# Fitting an antibody to the acyl carrier protein AcpK

The site on AcpK, a bacterial acyl carrier protein of polyketide biosynthesis, mixes two kinds of chemistry. Glutamate and aspartate side chains lie among methionines, leucines and prolines on a largely helical surface. A binder must cover the nonpolar groups while compensating any carboxylates it takes away from water. All structures and binding effects described here come from computation, not from measurement.

Target sequence: MKREEILPLIHEAIVEVLPELDGHDFQETDSLDALGANSMDRAEIVMIVLEAMNLEIPLVDTFGPQNLGELARHLADKTAVAR

Starting antibody Fv: VH: QVQLVQSGAEVKKPGSSVKVSCKASGYTFRFYSIHWVRQAPGQGLEWIGYILPRYSYAEYNQKFKDKATITADESTNTAYMELSSLRSEDTAVYYCARRRGGLAYWGQGTLVTVSS VL: DIQMTQSPSTLSASVGDRVTITCSASSSVSAIHWYQQKPGKAPKLLIYTTDKLESGVPARFSGSGSGTEFTLTISSLQPDDFATYYCHQDRRLPITFGQGTKVEVK

Predicted complex (target, then binder):
């Protein structure tokens, strides 16, 4: 999956976990922390995105990205190497 | 519809253990955390911990870290909480719950009574 | 740990009264949630994220606040509203609840 396809999945997952953000204008430079997501929220958001991508990787392999754009890029790179 | 159905009431002796179940339906179980909350008779609500079923990853309120063990079984869409070394102070109703905004979905509660 | 303190602990009121319950956090939180609980029942979510009304909850319930001070208001108390109310924060672990406010018949 390409980064451009993953970004909408991330936005949908954010709204599913944090319904107060419905209608929010997400930017690639937004961080989950600044949007109000704690560690539990982040884990749930990522789990929904991974399932939508049909990607089975450990949660720890999703750590590192500092914003939504980096997260989408990071997950896209994981599809290139996943088996 | 999202439903959380818990196991029935338990009467236990001090020093024993109990395992409470929480069967989820109406949503994709592995996507969402399951939280455990207790309420002692006449008291308020206390958060025990949660589990991420996809990863079998649990986090605990430090108060309950040596008391509770939270697990999940994706094949049956069921979360479990085991309480060990039961004491009379562990007598409470135990709830499982799932978030959507706040804790939007609750099990019916499981009364655990610890008496000699 | 963030302690949540509700005021008052008990409130006597009549049908038709405006009821206000406050919740104070020991340090700033970005949002809180409110629950109603009746004897023998699980808590029921009323307000999430400070001021968002949960589906199926009557419009007489509202929430407000920011930082460390939050308020639940019932604009005109109804017979169904005699219950215990809890505030709740889940922004920092451990998740914590207020001690509860019992709203009872005057």
């Amino acid at each position: 999956m390409k980064r451009e396809e993953i970004l909408p999945l991330i936005h949908e997952a954010i709204v599913e976990v944090l319904p107060e953000l419905d209608g929010h204008d997400f930017q690639e430079t937004d961080s989950l922390d600044a949007l109000g997501a704690n560690s539990m929220d982040r884990a749930e958001i990522v789990m929904i995105v991974l399932e939508a991508m049909n990607l089975e990787i450990p949660l720890v392999d999703t750590f590192g990205p500092q914003n939504l754009g980096e997260l989408a890029r990071h997950l896209a790179d994981k599809t290139a190497v996943a088996r | 519809q999202v439903q959380l159905v818990q196991s029935g009431a338990e009467v236990k002796k001090p020093g024993s253990s109990v395992k409470v179940s929480c069967k989820a339906s109406g949503y994709t179980f592995r996507f969402y955390s399951i939280h455990w909350v207790r309420q002692a008779p006449g008291q308020g609500l206390e958060w025990i911990g949660y589990i991420l079923p996809r990863y079998s990853y649990a986090e605990y309120n430090q108060k309950f870290k040596d008391k509770a063990t939270i697990t999940a079984d994706e094949s049956t869409n069921t979360a479990y909480m085991e309480l060990s070394s039961l004491r009379s102070e562990d007598t409470a109703v135990y709830y499982c719950a799932r978030r959507r905004g706040g804790l939007a979905y609750w099990g019916q509660g499981t009364l655990v009574t610890v008496s000699s | 740990d963030i302690q949540m303190t509700q005021s008052p602990s008990t409130l006597s009121a009549s049908v038709g009264d405006r009821v206000t319950i406050t919740c104070s956090a020991s340090s700033s939180v970005s949002a809180i949630h409110w629950y109603q609980q009746k004897p023998g029942k699980a808590p029921k979510l009323l307000i999430y994220t400070t001021d968002k009304l949960e589906s199926g909850v009557p419009a007489r319930f509202s929430g407000s606040g920011s930082g460390t001070e939050f308020t639940l208001t019932i604009s005109s108390l109804q017979p169904d509203d005699f219950a215990t109310y809890y505030c709740h924060q889940d922004r920092r672990l451990p998740i914590t609840f207020g001690q509860g406010t019992k709203v009872e018949v005057k």

Residues are numbered sequentially along each chain, not by an antibody numbering convention. Each variant is made from the incumbent, the best design so far, and compared with it.

## 1. Heavy-chain R54Q

Heavy-chain R54, in CDR-H2, lies against target M47 and L50, forms salt bridges with E51 and E56, and hydrogen-bonds to the backbone of L55. With glutamine here, predicted affinity is much lower, and the starting design remains the incumbent.

Q54 retains only the contact with M47, and heavy-chain R30 also loses its bridge to target E56. A shorter, neutral side chain probably cannot serve both the nonpolar patch and the acids beside it.

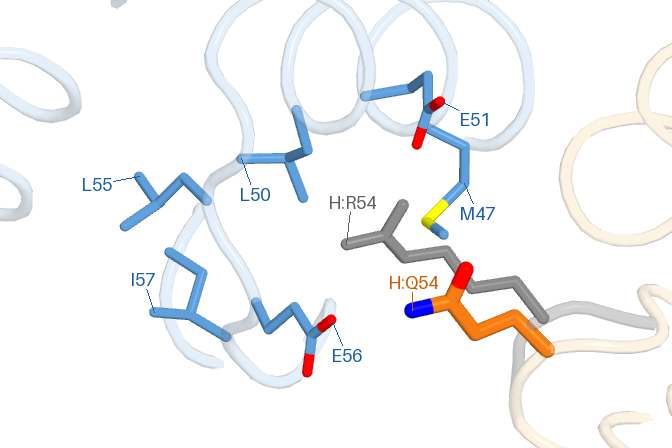
Heavy-chain R54Q near target M47, L50, E51, L55 and E56, with the old side chain gray, the new one orange and target residues blue. Dashes in these pictures mark polar contacts in a single prediction; the description keeps to bonds found in a majority of the models.

## 2. Heavy-chain S33D and R99Q

Heavy-chain S33, in CDR-H1, hydrogen-bonds to target E44 through side chain and backbone. Heavy-chain R99, in CDR-H3, rests on target M40 and pairs with D41 and E44. The mutations together are predicted to be tolerated, but without gain they are not kept.

The antibody adopts a different pose, with D33 against target M40 and Q99 hydrogen-bonded to N38 and D41. The tie therefore says little about whether the original contacts are dispensable in the original pose.

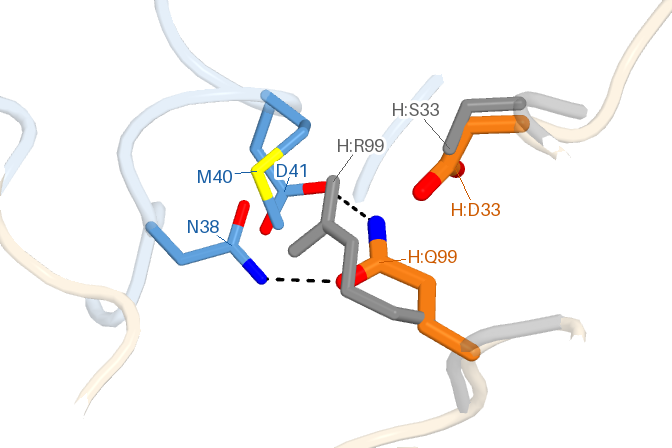
Heavy-chain S33D and R99Q with target N38, M40 and D41, the old binder superimposed on the new pose.

## 3. Light-chain Y48F and L93H

Light-chain Y48, a framework residue, contacts target P19, while light-chain L93 in CDR-L3 contacts M40. This variant is computed to be unfavorable and is set aside.

F48 keeps P19 and adds target E20, but H93 only grazes S39 and M40. Polar histidine may be a poorer partner for methionine than leucine is, although the missing tyrosine hydroxyl could also matter.

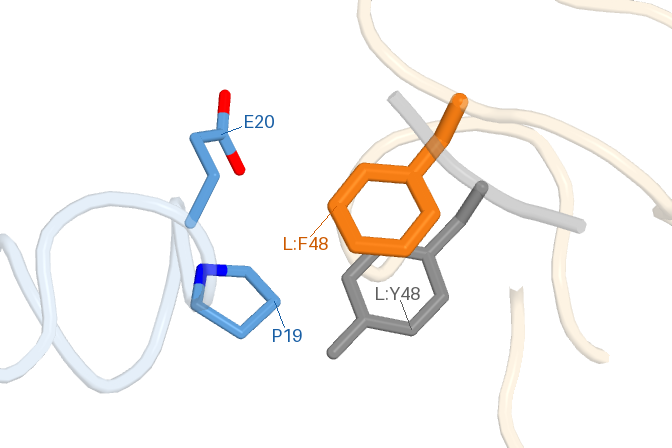
Light-chain Y48F beside target P19 and E20.

## 4. Light-chain I95F

Light-chain I95, in CDR-L3, also sits against target M40. Substituting phenylalanine is predicted to be harmful, so isoleucine stays.

F95 still touches M40, and heavy-chain S33 now reaches it too. The contacts do not explain the decline; perhaps the rigid ring fits poorly where the antibody chains meet.

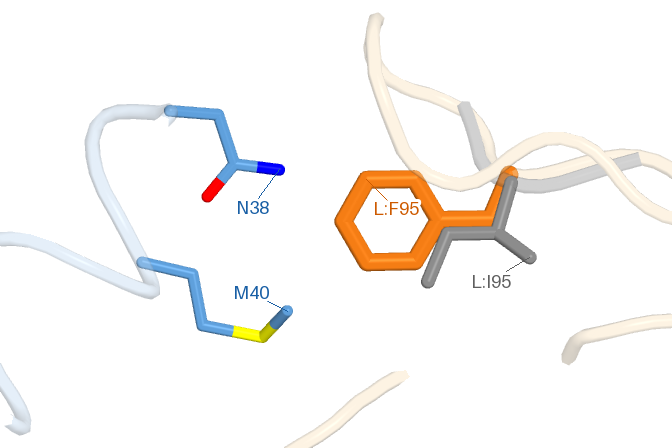
Light-chain I95F with target N38 and M40.

## 5. Heavy-chain Y32R

Heavy-chain Y32, in CDR-H1, hydrogen-bonds to target E16. Arginine is predicted to be advantageous, and this variant becomes the incumbent.

R32 forms salt bridges with target E16 and E51 and leans on I48. Elsewhere, heavy-chain Y57 gains contact with target L59, and heavy-chain R99 loses its bridge to E44. Arginine plausibly suits this position because its charged tip complements the acids while its methylene groups cover a nonpolar neighbor.

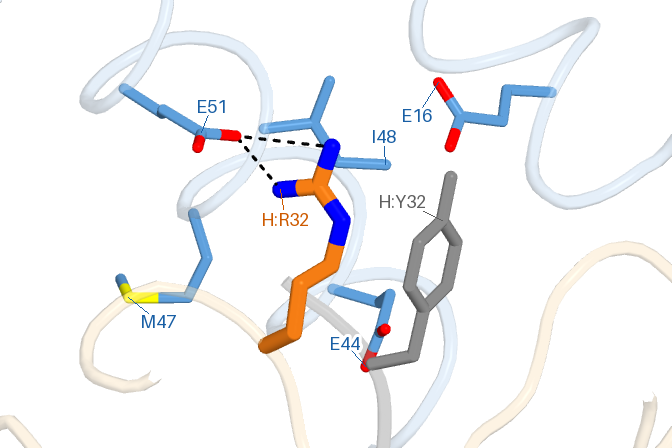
Heavy-chain Y32R among target E16, E44, M47, I48 and E51.

## 6. Heavy-chain S33F and G101E

Heavy-chain S33 hydrogen-bonds to target E44, and heavy-chain G101, in CDR-H3, just brushes E16. Mutating both is predicted to be severely damaging, and the Y32R incumbent stands.

The calculation finds no reliable binding arrangement, so new contacts cannot be assigned. Phenylalanine may crowd E44 while removing its partner hydroxyl, and glutamate may be repelled by E16. Either or both could be responsible.

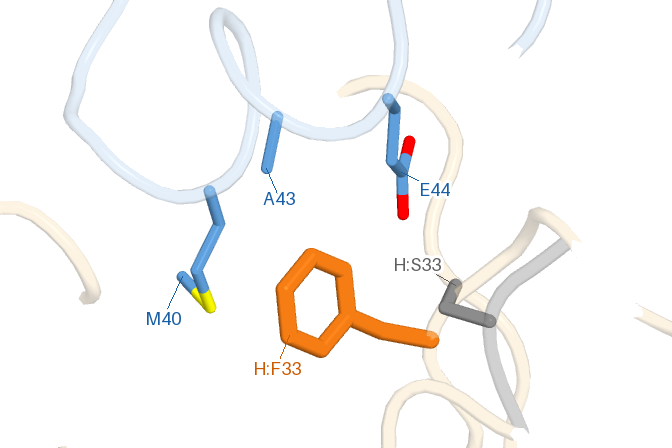
Heavy-chain S33F with target M40, A43 and E44.

## 7. Heavy-chain Y55E and R99L

Heavy-chain Y55, in CDR-H2, covers target M47, P58 and L59 and hydrogen-bonds to the backbone of I57. Heavy-chain R99 currently contacts target M40 and pairs with D41. The double variant is inferior by the score and is dropped.

E55 touches target L59 and bonds to its backbone, but leaves M47 and P58. L99 keeps M40 without the salt bridge, although light-chain R91 now pairs with D41. Lost aromatic packing and a more negative binder are both plausible causes.

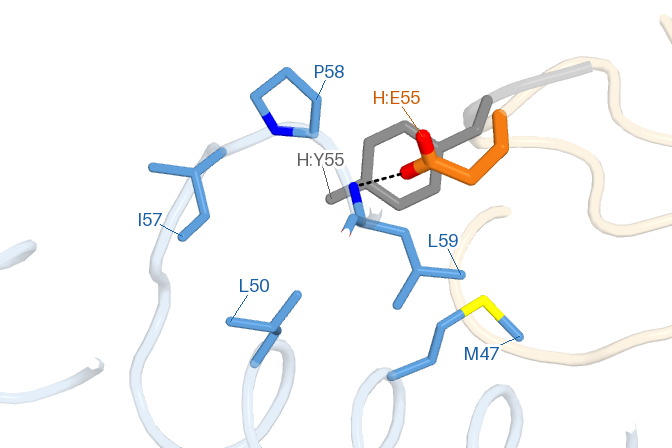
Heavy-chain Y55E near target M47, L50, I57, P58 and L59.

## 8. Heavy-chain F31M and light-chain R92N

Heavy-chain F31, in CDR-H1, lies on target L50 and E51; light-chain R92, in CDR-L3, makes only glancing contact with N38. Predicted affinity is higher with these mutations, and both enter the incumbent.

M31 contacts target I48 and E51, while N92 remains at the margin. Heavy-chain R30 gains a salt bridge to target E51, and heavy-chain R32 switches from E51 to E44. Removing the ring may let these arginines settle better, but neither mutation can be credited separately.

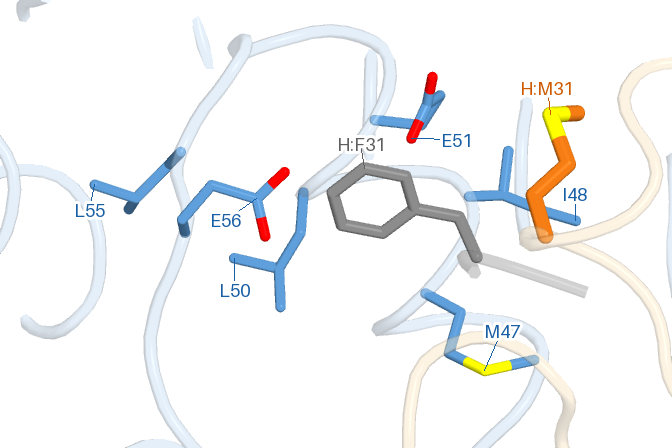
Heavy-chain F31M with target M47, I48, L50, E51, L55 and E56.

## 9. Heavy-chain M31S

The newly introduced heavy-chain M31 touches target I48 and E51. Shortening it to serine is computed to be favorable, and S31 is carried forward.

Serine keeps only the I48 contact. Across the interface, light-chain Y48 gains contact with target E20, and light-chain R91 pairs with D41. Position 31 apparently does not need hydrophobic bulk; a small polar residue may sit more comfortably near E51 and let the antibody adjust.

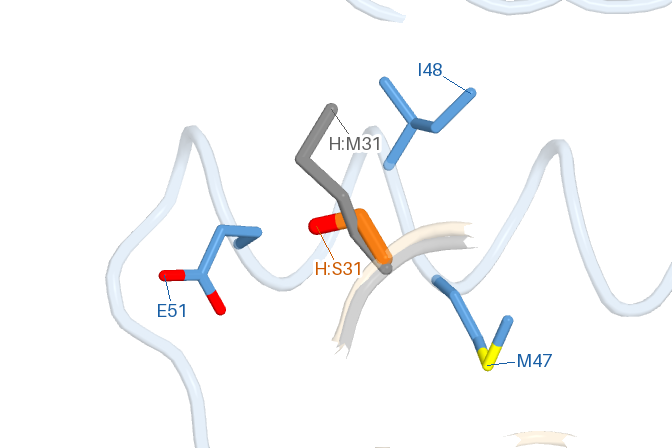
Heavy-chain M31S beside target M47, I48 and E51.

## 10. Heavy-chain R99V

In the present incumbent, heavy-chain R99 rests on target M40 and bridges to D41 and E44. Valine is predicted to be damaging, so arginine is retained.

V99 only skims target V17 and E44, and light-chain R91 loses its backbone hydrogen bond to target N38. Valine probably lacks both the reach and the charge for this spot. Glutamine was tolerated here earlier, but with a second mutation and in another pose.

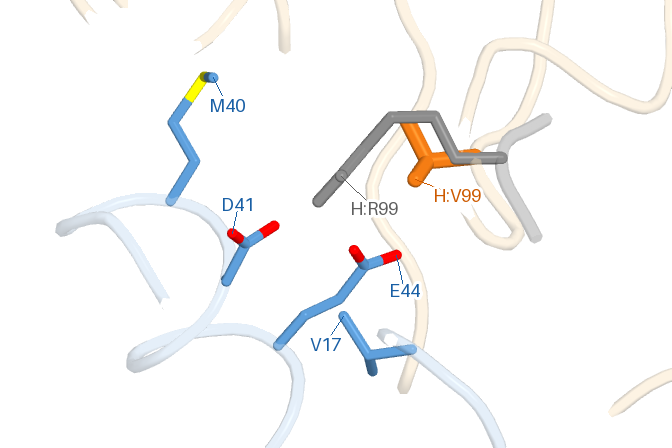
Heavy-chain R99V with target V17, M40, D41 and E44.

## 11. Heavy-chain R30Y

Heavy-chain R30, in CDR-H1, lies along target E51 and forms salt bridges with E51 and E56. Tyrosine lowers predicted affinity and is not adopted.

Y30 has only faint contact with target M47, E51 and E56. Heavy-chain R32 also loses its bridge to target E44, and heavy-chain Y55 its hydrogen bond to I57. A neutral ring seems a weak substitute for a cation at this acidic edge.

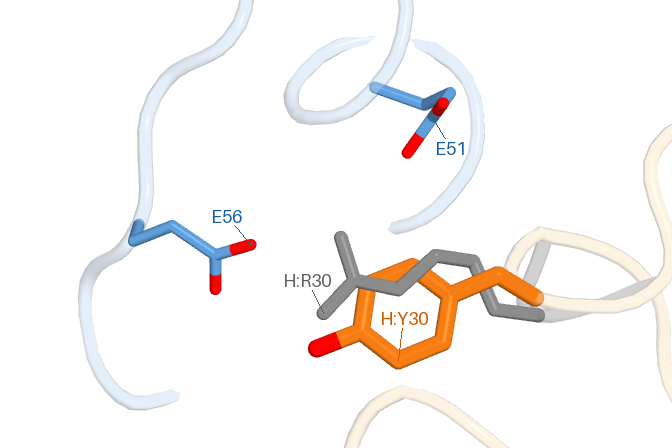
Heavy-chain R30Y near target E51 and E56.

## 12. Heavy-chain G101A and light-chain Y48I

Heavy-chain G101 lightly touches target V17 and P19, and light-chain Y48 covers P19 and E20. The combination is predicted to be harmful, leaving the incumbent unchanged.

Both new residues contact P19, but light-chain I48 does not reach E20. Heavy-chain R100 loses contact with target P19, and heavy-chain R98 loses its salt bridge to E16. The added methyl group may disturb CDR-H3, or isoleucine may cover the surface less well than tyrosine; this variant cannot distinguish them.

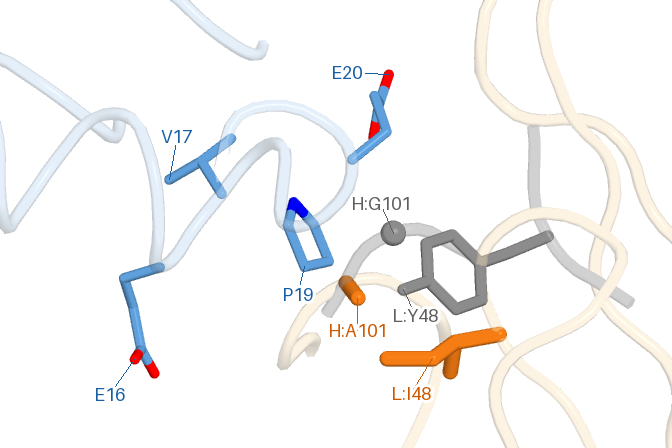
Heavy-chain G101A and light-chain Y48I with target E16, V17, P19 and E20.

## 13. Heavy-chain Y55D

Heavy-chain Y55 still spans target M47, P58 and L59 and bonds to the backbone of I57. Aspartate is computed to be unfavorable, and tyrosine remains.

D55 touches M47 and L59 and bonds to the L59 backbone, but loses P58. Neighboring heavy-chain R54 gains a hydrogen bond to target I57 while losing L50 and its bridge to E51. As with glutamate earlier, an acid probably suits this nonpolar patch poorly, and here no second mutation clouds the result.

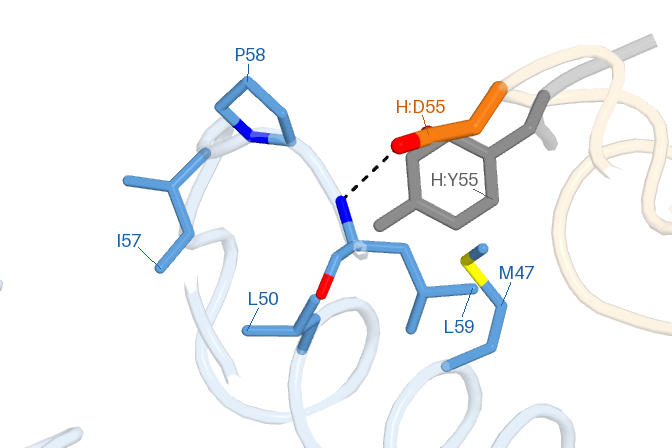
Heavy-chain Y55D near target M47, L50, I57, P58 and L59.

## 14. Light-chain N92E and I95L

Light-chain N92 has no persistent contact with the target, whereas light-chain I95 rests on target M40. These mutations are predicted to be harmless together, though no better, and the incumbent holds.

E92 likewise stays clear of the target, which may be why its charge is accepted. L95 touches M40 only lightly, but leucine preserves the size and aliphatic character of isoleucine.

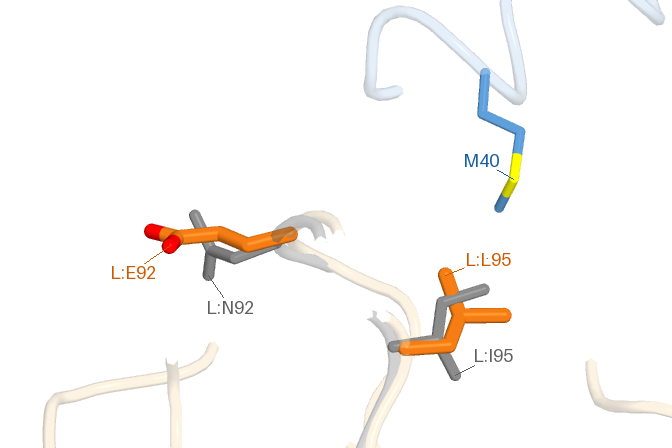
Light-chain N92E and I95L with target M40.

## 15. Heavy-chain R54T

Heavy-chain R54 retains its original contacts with target M47, L50, E51, E56 and the L55 backbone. The threonine variant is far inferior by the score and is discarded.

Like glutamine, T54 keeps only M47. Salt bridges also disappear elsewhere: heavy-chain R30 with target E56, heavy-chain R100 with E16, and light-chain R91 with D41. The two substitutions suggest that arginine's length and charge anchor this end of the interface.

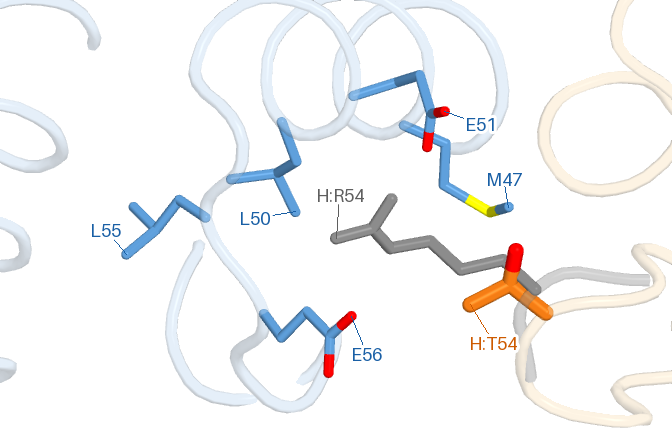
Heavy-chain R54T with target M47, L50, E51, L55 and E56.

## 16. Light-chain I95T

Light-chain I95 continues to contact target M40. With threonine, predicted affinity is lower, and the mutation is not kept.

T95 makes no lasting contact with the target, and light-chain R91 loses its bridge to target D41. Taken with phenylalanine and leucine, this suggests that the position prefers a medium-sized aliphatic residue to a larger ring or a smaller polar group.

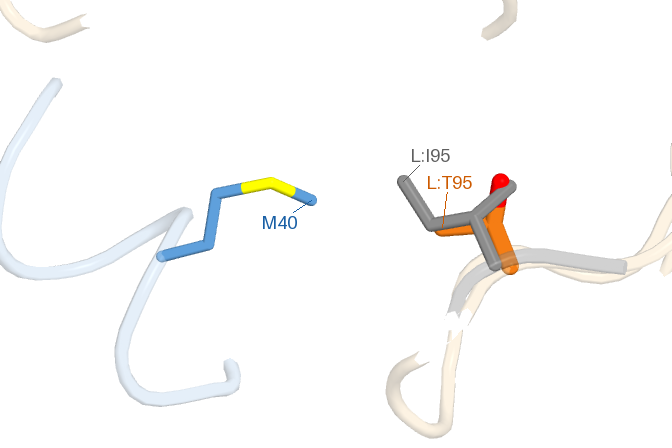
Light-chain I95T beside target M40.

## The resulting design

The best design is variant 9, which differs from the start by heavy-chain F31S and Y32R and light-chain R92N. It is far superior to the starting antibody by the score, and its interface is predicted with confidence.

Final sequence: VH: QVQLVQSGAEVKKPGSSVKVSCKASGYTFRSRSIHWVRQAPGQGLEWIGYILPRYSYAEYNQKFKDKATITADESTNTAYMELSSLRSEDTAVYYCARRRGGLAYWGQGTLVTVSS VL: DIQMTQSPSTLSASVGDRVTITCSASSSVSAIHWYQQKPGKAPKLLIYTTDKLESGVPARFSGSGSGTEFTLTISSLQPDDFATYYCHQDRNLPITFGQGTKVEVK

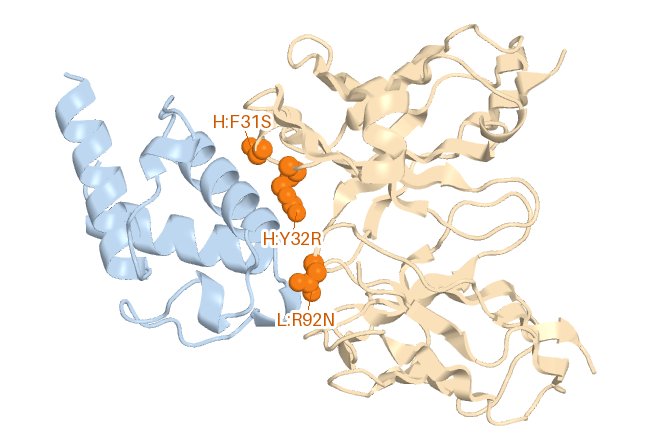
The final complex, with the target pale blue, the binder pale orange and the side chains that differ from the start as orange spheres.

## What the predictions favor against AcpK

The predictions favor arginines that reach the target's acids while lying along its nonpolar residues. Heavy-chain R54 is the clearest case, joining target M47 and L50 to E51 and E56. Heavy-chain R30 serves target E51 and E56, R32 serves E16 and E44, and R99 serves D41 and E44. Placement matters, since the marginal light-chain R92 is absent from the best design.

The nonpolar patches favor matched shapes: tyrosine at heavy-chain 55 over target M47, P58 and L59, and isoleucine, or possibly leucine, at light-chain 95 beside M40. Heavy-chain 31 does best with a small polar residue. Heavy-chain S33 and G101 and light-chain Y48 and L93 are reasonable to retain, though they were changed only in pairs.

The changes to avoid, by these predictions, are neutral replacements for the bridging arginines, acids at heavy-chain 55, a ring or small polar residue at light-chain 95, and the combination of bulk at heavy-chain 33 with negative charge at 101.